User: How can a nanobody grip a site where aromatic and aliphatic side chains lie among charged groups and exposed backbone? The target is a YCII-related domain-containing protein from Actinomycetes.

Target sequence: MRRYLFLIAYEPGGWESATPEERQVYVDGHEAFHRFVDARGRRISGAPLADADTATTVRHTRVTQHGDAPADTHADAQAVERADARPGEGARGRVVVSDGPFAESAEMIGGYYDVELPDLDSAIAAASLLPPAYAVEIRSVVELDARGERVG

Starting nanobody: EVQLVESGGGVVQPGGSLRLSCAASGFTFKNYMMHWVRQAPGKGPEWVSSITEDGDTTLYADSVKGRFTISRDNSKNTLYLQMNSLRPEDTALYYCARTSPDSEFFFFGPSSLEYSSQGTLVTVSS

Modelled complex:
């Protein structure tokens, strides 16, 4: 068994604008996916994500004394400096919190599944059952033991 | 407090019919998409059917299409499931559920639904 993360992208508003028949296609695809995975492996979790415009991105930036400007930040959002930093954290530079997902993503992640399946061929077959409006990225999950070493 | 109380379950022969009811209280029923979920003995929860707030859209699991009909009466705060042509595989504990106000994506699985009741038992056997 291998663990896979399925990252699902779909056009904003596709469900909201769908006809009843089109909405049934979404449901049928998810049901087929569930049956396929349950027969061959295990569903660990899965959920829709809130719209990408609700996302928050946190980055660390460093500003040196001699002119290293933070001109390369890609976010159009407010920079927020945390006032309640713990002792010893003052040497780490600033944390920048911005609204929105990572910049330069052409497709927005709207949901996910976390599953166990025998191999990648099985994962591809499972993803093919999901609604055709989805783009699905399949990524193997690296499992670590308590010492941080790779299992399997 | 949100309450959903199911009724109408029983024992019926294969090919028979039952009508389930779900009485809702403690929330504004007409503002919520409503669902039926079932759990067969020894199995996980399975989504059965859904209906939009105004009743304009109904959705069904493939296993029940053409046999089950979901409906609602917003004046009585009541959800219904008409079950026809019942099969032994329909034997389960049936729950009604509502979608959280911020979630419209029930099809990721029944764990994304809110239900707080004991359900009503349907047994299909000869």

Reply: It has to cover nonpolar surface while giving partners to the polar groups it shields from water. All structures and binding outcomes here are predictions, with no affinity measurements behind them. Numbering is sequential along each chain and follows no antibody scheme. Mutations are always in the binder, and each mutant is compared with the baseline, the best design so far.

User: Binder F105 touches target W15 and P48. Would F to L at position 105 be expected to raise or lower binding?

Reply: Neither; predicted binding is about unchanged, so F105 stays. Leucine keeps both contacts and adds target Y10, while binder S112 reaches target P48. The ring seems dispensable here.

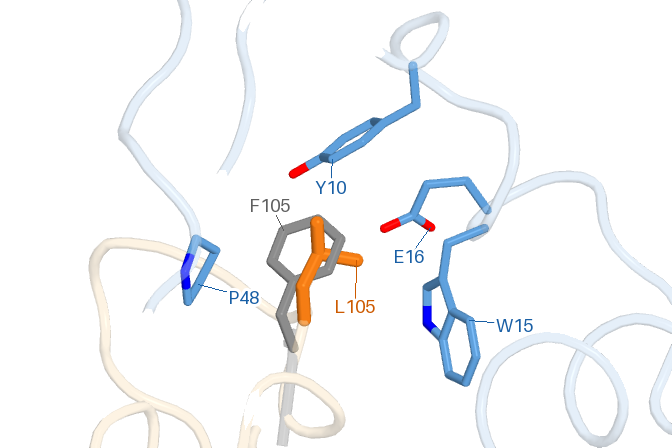
F to L at position 105, with the old side chain gray, the new one orange, and target Y10, W15, E16 and P48 blue. Only one of the repeated predictions is pictured each time, with dashes for its possible hydrogen bonds; the description keeps to bonds found in a majority of the models.

User: Binder F107 lies against target W15, V27 and H30. Binder F108 nestles among target I8, H30, A47, P48, G111 and Y113, with a backbone hydrogen bond to H34. Is F to G at position 107, plus F to W at position 108, an upgrade?

Reply: No, it's a predicted downgrade, and both are dropped. No reliable bound arrangement emerges. Glycine may remove needed packing, or tryptophan may crowd its surroundings; this pair cannot distinguish them.

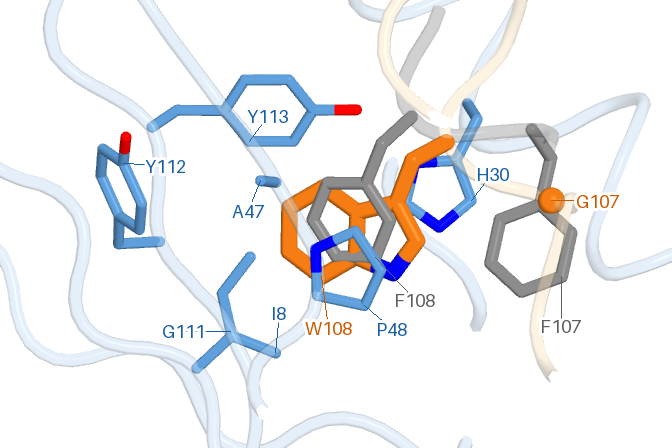
F to G at position 107 and F to W at position 108, with target I8, H30, P48 and Y113.

User: Binder G109 only grazes target H34. Would G to N at position 109, with F to L at position 107 beside target W15, V27 and H30, outcompete the baseline?

Reply: Yes, the predictions suggest it would, and both carry forward. Binder L107 keeps those neighbors, adding target Y26 and a backbone hydrogen bond to H30. Binder N109 hydrogen-bonds to the backbone of target G46. Either mutation could explain the gain.

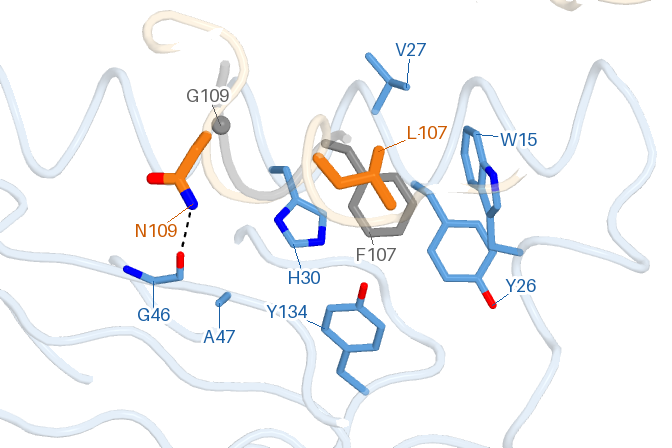
F to L at position 107 and G to N at position 109, with target W15, Y26, H30 and G46.

User: Binder F108 now also touches target G46 in its pocket, while binder S111 has no lasting contact. True or false: F to N at position 108, with S to L at position 111, changes binding very little.

Reply: False; predicted binding deteriorates sharply, and the baseline stands. The mutant cannot be placed with confidence. A small amide in a largely nonpolar pocket is the likelier cause, though the leucine may contribute.

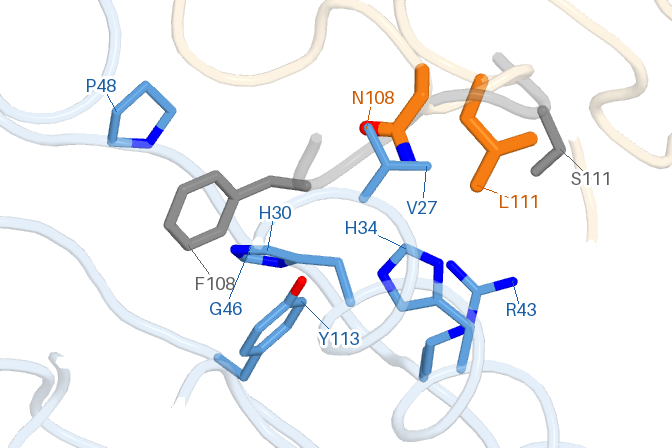
F to N at position 108 and S to L at position 111, overlaid on the earlier pose near target H30, H34, P48 and Y113.

User: Binder E104 rests on target W15 and P48. What does E to L at position 104 do?

Reply: It strengthens modelled binding and joins the baseline. Leucine touches target W15, binder T57 gains a hydrogen bond to target R23, and binder D102 leaves target E16. A nonpolar side chain probably suits the tryptophan better than a carboxylate, which in the starting design also sits near the like-charged target E16.

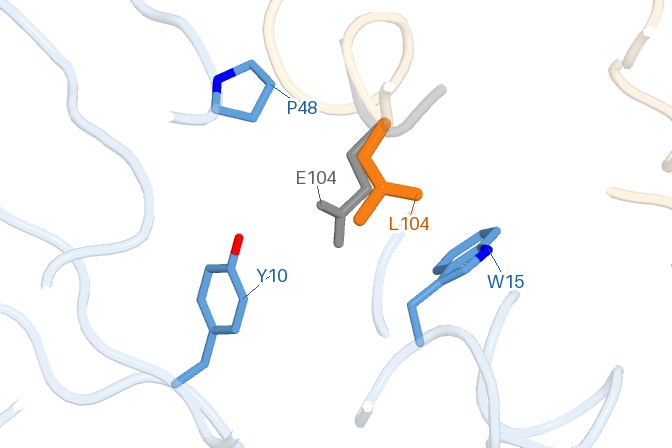
E to L at position 104, with target Y10, W15 and P48.

User: Binder N109 hydrogen-bonds to target G46. Can a mutant with N to L at position 109 out-bind the baseline?

Reply: No, it is predicted to fall short, so N109 stays. Leucine finds no stable partner, and binder T57 loses target R23. The likely problem is that leucine's side chain cannot donate a hydrogen bond.

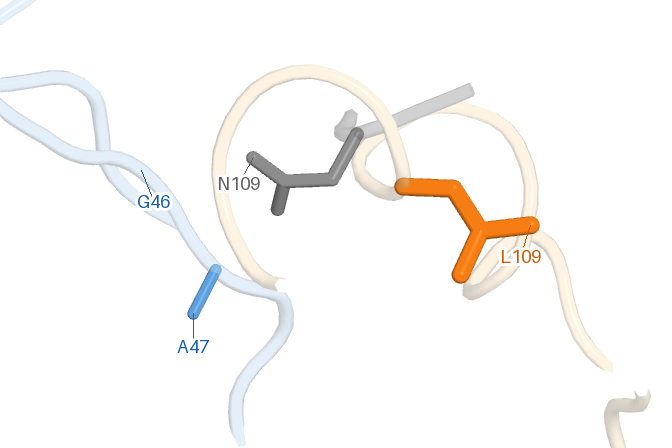
N to L at position 109, with target G46 and A47.

User: Binder T57 touches target P20 and R23, hydrogen-bonding to the latter. Would T to S at position 57 raise or lower binding?

Reply: Neither, most likely; computed binding is similar, and T57 remains. Serine gives up packing against target R23 but keeps the hydrogen bond and the P20 contact, so threonine's methyl seems to matter little.

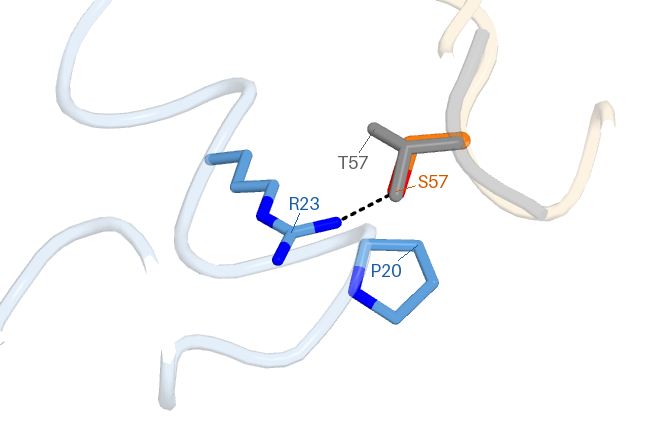
T to S at position 57, with target P20 and R23.

User: Binder F105 now just brushes target P48. Is F to H at position 105 an upgrade?

Reply: No, it's a predicted sideways move and isn't kept. Histidine settles against target P48 without evident benefit, which again suggests a tolerant position.

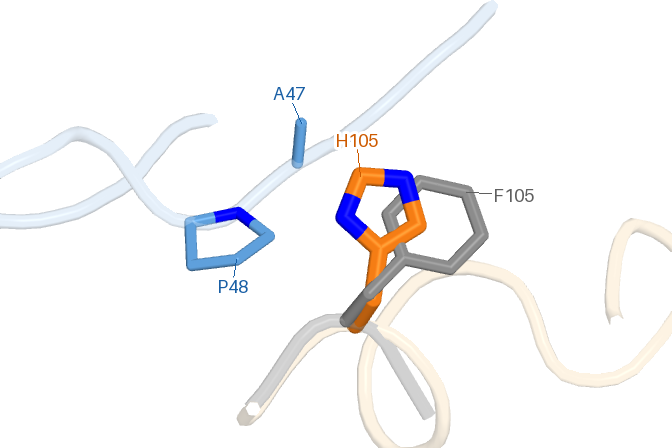
F to H at position 105, with target A47 and P48.

User: Binder F108 occupies the pocket around target I8, H30, P48 and Y113. Would F to L at position 108 outcompete the baseline?

Reply: No, it is expected to lose by a wide margin, so F108 stays. No convincing complex is predicted. Being nonpolar is apparently not enough; the pocket seems to need an aromatic ring's size or flatness.

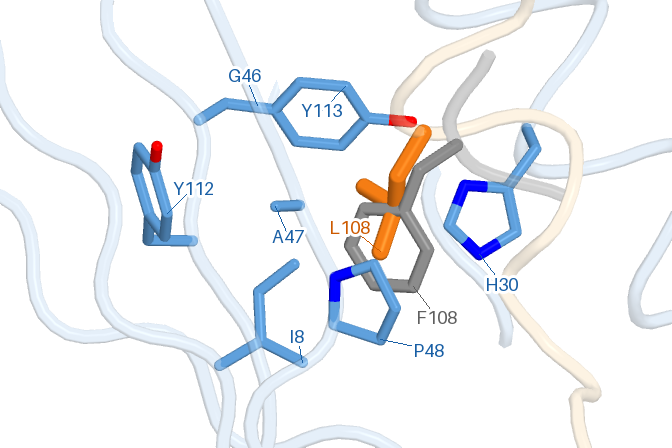
F to L at position 108, with target I8, H30, P48 and Y113.

User: Binder L107 contacts target W15, Y26, V27 and H30. True or false: L to T at position 107 makes little difference.

Reply: False; computed binding deteriorates greatly, and L107 is retained. The mutant's placement is uncertain. Threonine is shorter, more polar and branched near the backbone, so it probably fills this patch poorly.

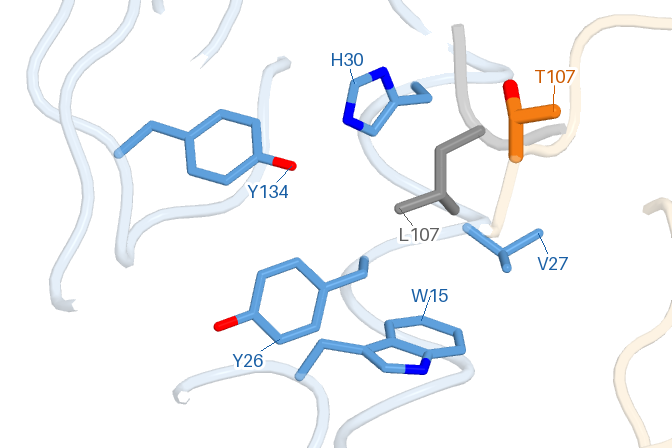
L to T at position 107, overlaid on the earlier pose with target W15, Y26, V27 and H30.

User: Binder F106 leans on target W15 and V27, and binder N109 bonds to target G46. What does F to H at position 106, with N to D at position 109, do?

Reply: It greatly weakens predicted binding, and neither is kept. Histidine retains only target W15, aspartate scarcely reaches target G46, and binder L59 and Y60 lose target Q24. Reduced nonpolar coverage and a missing hydrogen-bond donor could both contribute.

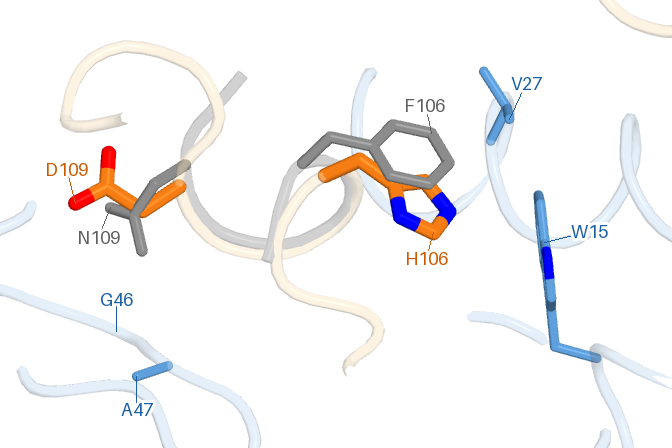
F to H at position 106 and N to D at position 109, with target W15, V27, G46 and A47.

User: Can N to G at position 109 alone, restoring the original residue opposite target G46, out-bind the baseline?

Reply: No, it falls far short in the predictions, so N109 stays. Glycine loses the hydrogen bond and merely skims target H34, with which binder F108 loses its backbone bond and binder P110 its contact. This isolates asparagine's value: its amide probably helps hold the loop in place.

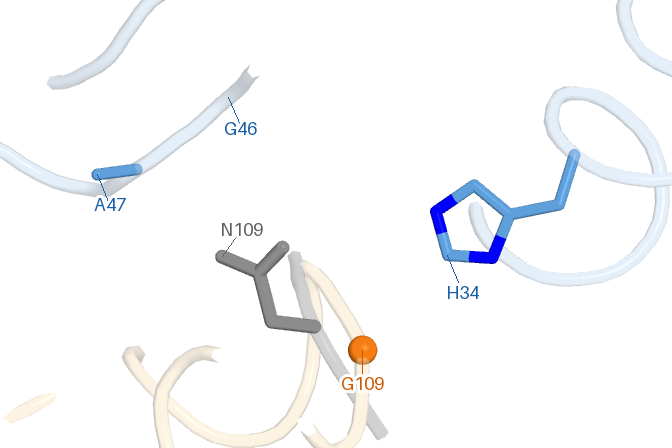
N to G at position 109, with target H34, G46 and A47.

User: Binder T57 meets target P20 and R23, and binder L104 meets target W15. Would T to V at position 57, with L to D at position 104, raise or lower binding?

Reply: Lower it substantially, by prediction, leaving the baseline in place. No dependable pose results. Valine lacks the hydroxyl for target R23, and aspartate returns a charge beside target W15; either or both may be responsible.

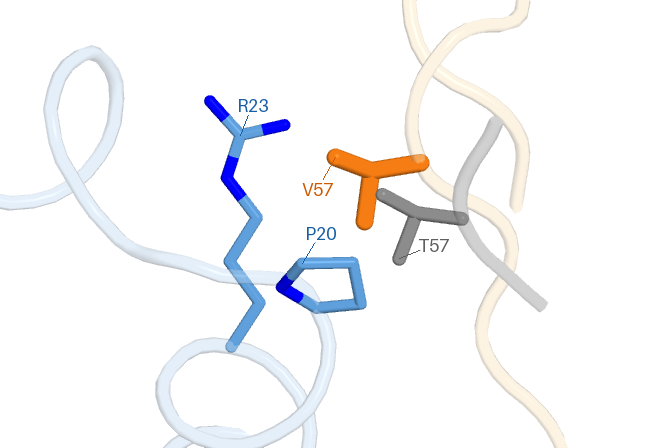
T to V at position 57, with target P20 and R23.

User: Binder F106 sits against target W15 and V27. Is F to W at position 106 an upgrade?

Reply: Yes, it's a predicted upgrade and becomes the baseline. Tryptophan has the same partners, while binder F105 gains packing with target A47 and P48, and binder L107 loses its backbone bond to target H30. The broader ring may cover the patch better, though the contacts alone don't settle it.

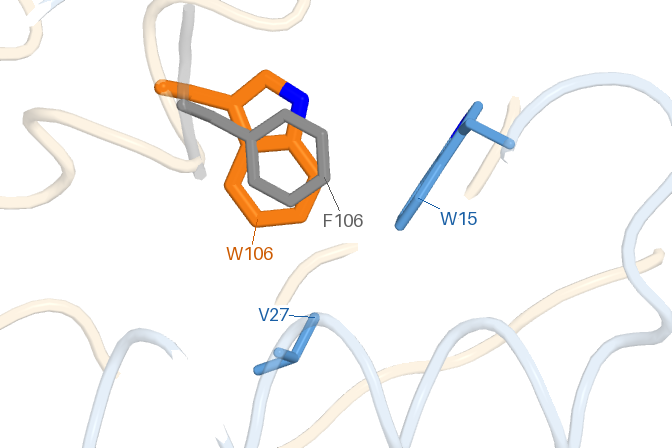
F to W at position 106, with target W15 and V27.

User: Binder T57 still touches target P20 and R23. On this baseline, would T to S at position 57 compete better?

Reply: Plausibly not; they look evenly matched in the predictions, and T57 stays. Serine again touches target P20 and hydrogen-bonds to R23, so either hydroxyl seems to serve.

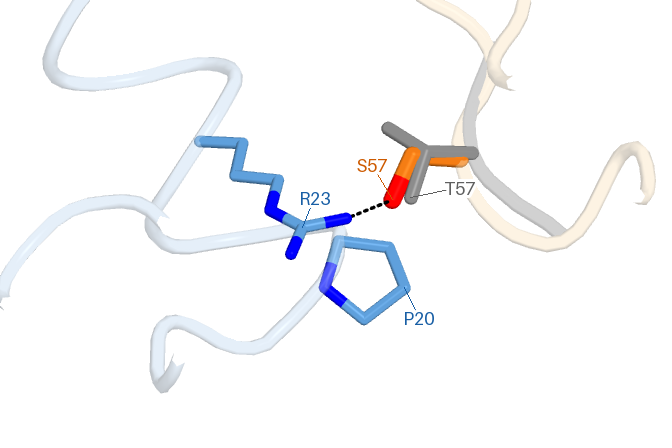
T to S at position 57, beside target P20 and R23.

User: Binder F108 remains among target I8, H30, G46, A47, P48, G111 and Y113. True or false: F to W at position 108 alone changes binding very little.

Reply: True, as modelled, so F108 stays. Tryptophan adds target Y10, Y112 and Y134 but loses G46, while binder L104 loses target P48 and binder W106 loses target V27. Gains and losses may cancel. This points toward glycine at 107 as the trouble in the earlier pair, although the baseline differs.

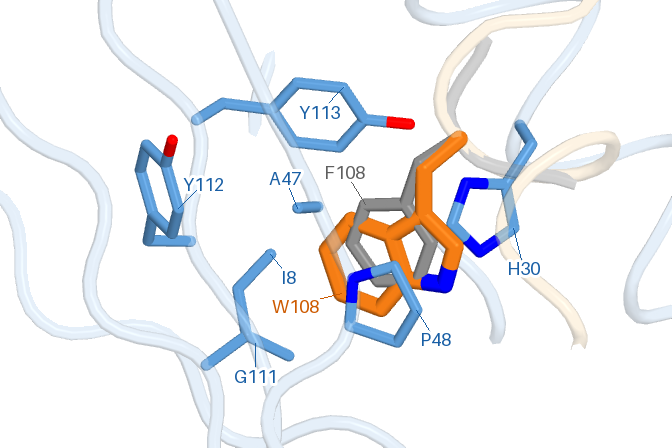
F to W at position 108, with target I8, H30, P48, Y112 and Y113.

User: Which design is best overall, and what does this target want?

Reply: The best carries L104, W106, L107 and N109. It is predicted to bind far better than the start, with a confidently modelled interface.

Final sequence: EVQLVESGGGVVQPGGSLRLSCAASGFTFKNYMMHWVRQAPGKGPEWVSSITEDGDTTLYADSVKGRFTISRDNSKNTLYLQMNSLRPEDTALYYCARTSPDSLFWLFNPSSLEYSSQGTLVTVSS

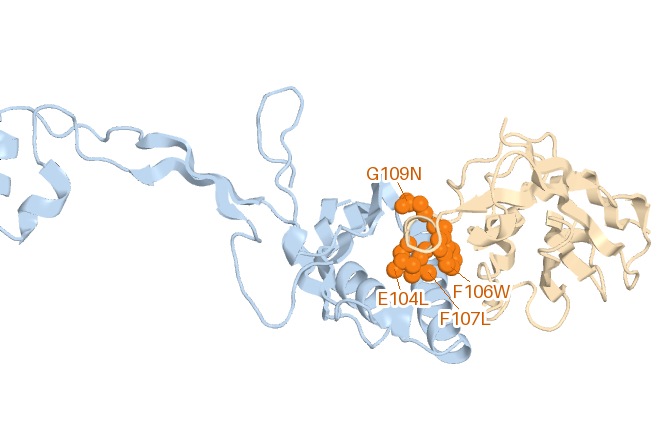
The whole final complex, with the target pale blue, the binder pale orange and side chains that differ from the start as orange spheres.

The predictions favor a largely nonpolar binder loop with a well-placed polar anchor. Position 108 needs an aromatic ring, F or W, for the pocket around target I8, H30 and Y113. Leucine suits 107 against target W15, Y26, V27 and H30, while tryptophan at 106 and leucine at 104 also cover target W15. Asparagine at 109 supplies the hydrogen bond to the backbone of target G46.

Outside that loop, binder 57 accepts T or S opposite target R23. Binder L59, Y60 and K65 engage target Q24, and K65 forms a salt bridge with target D28, though no mutant tests their importance. Binder 105 tolerates F, L or H.

The predictions argue against nonaromatic residues at 108, small or polar ones at 107, negative charge at 104, and losing the amide at 109. Extra contacts alone do not ensure better predicted binding.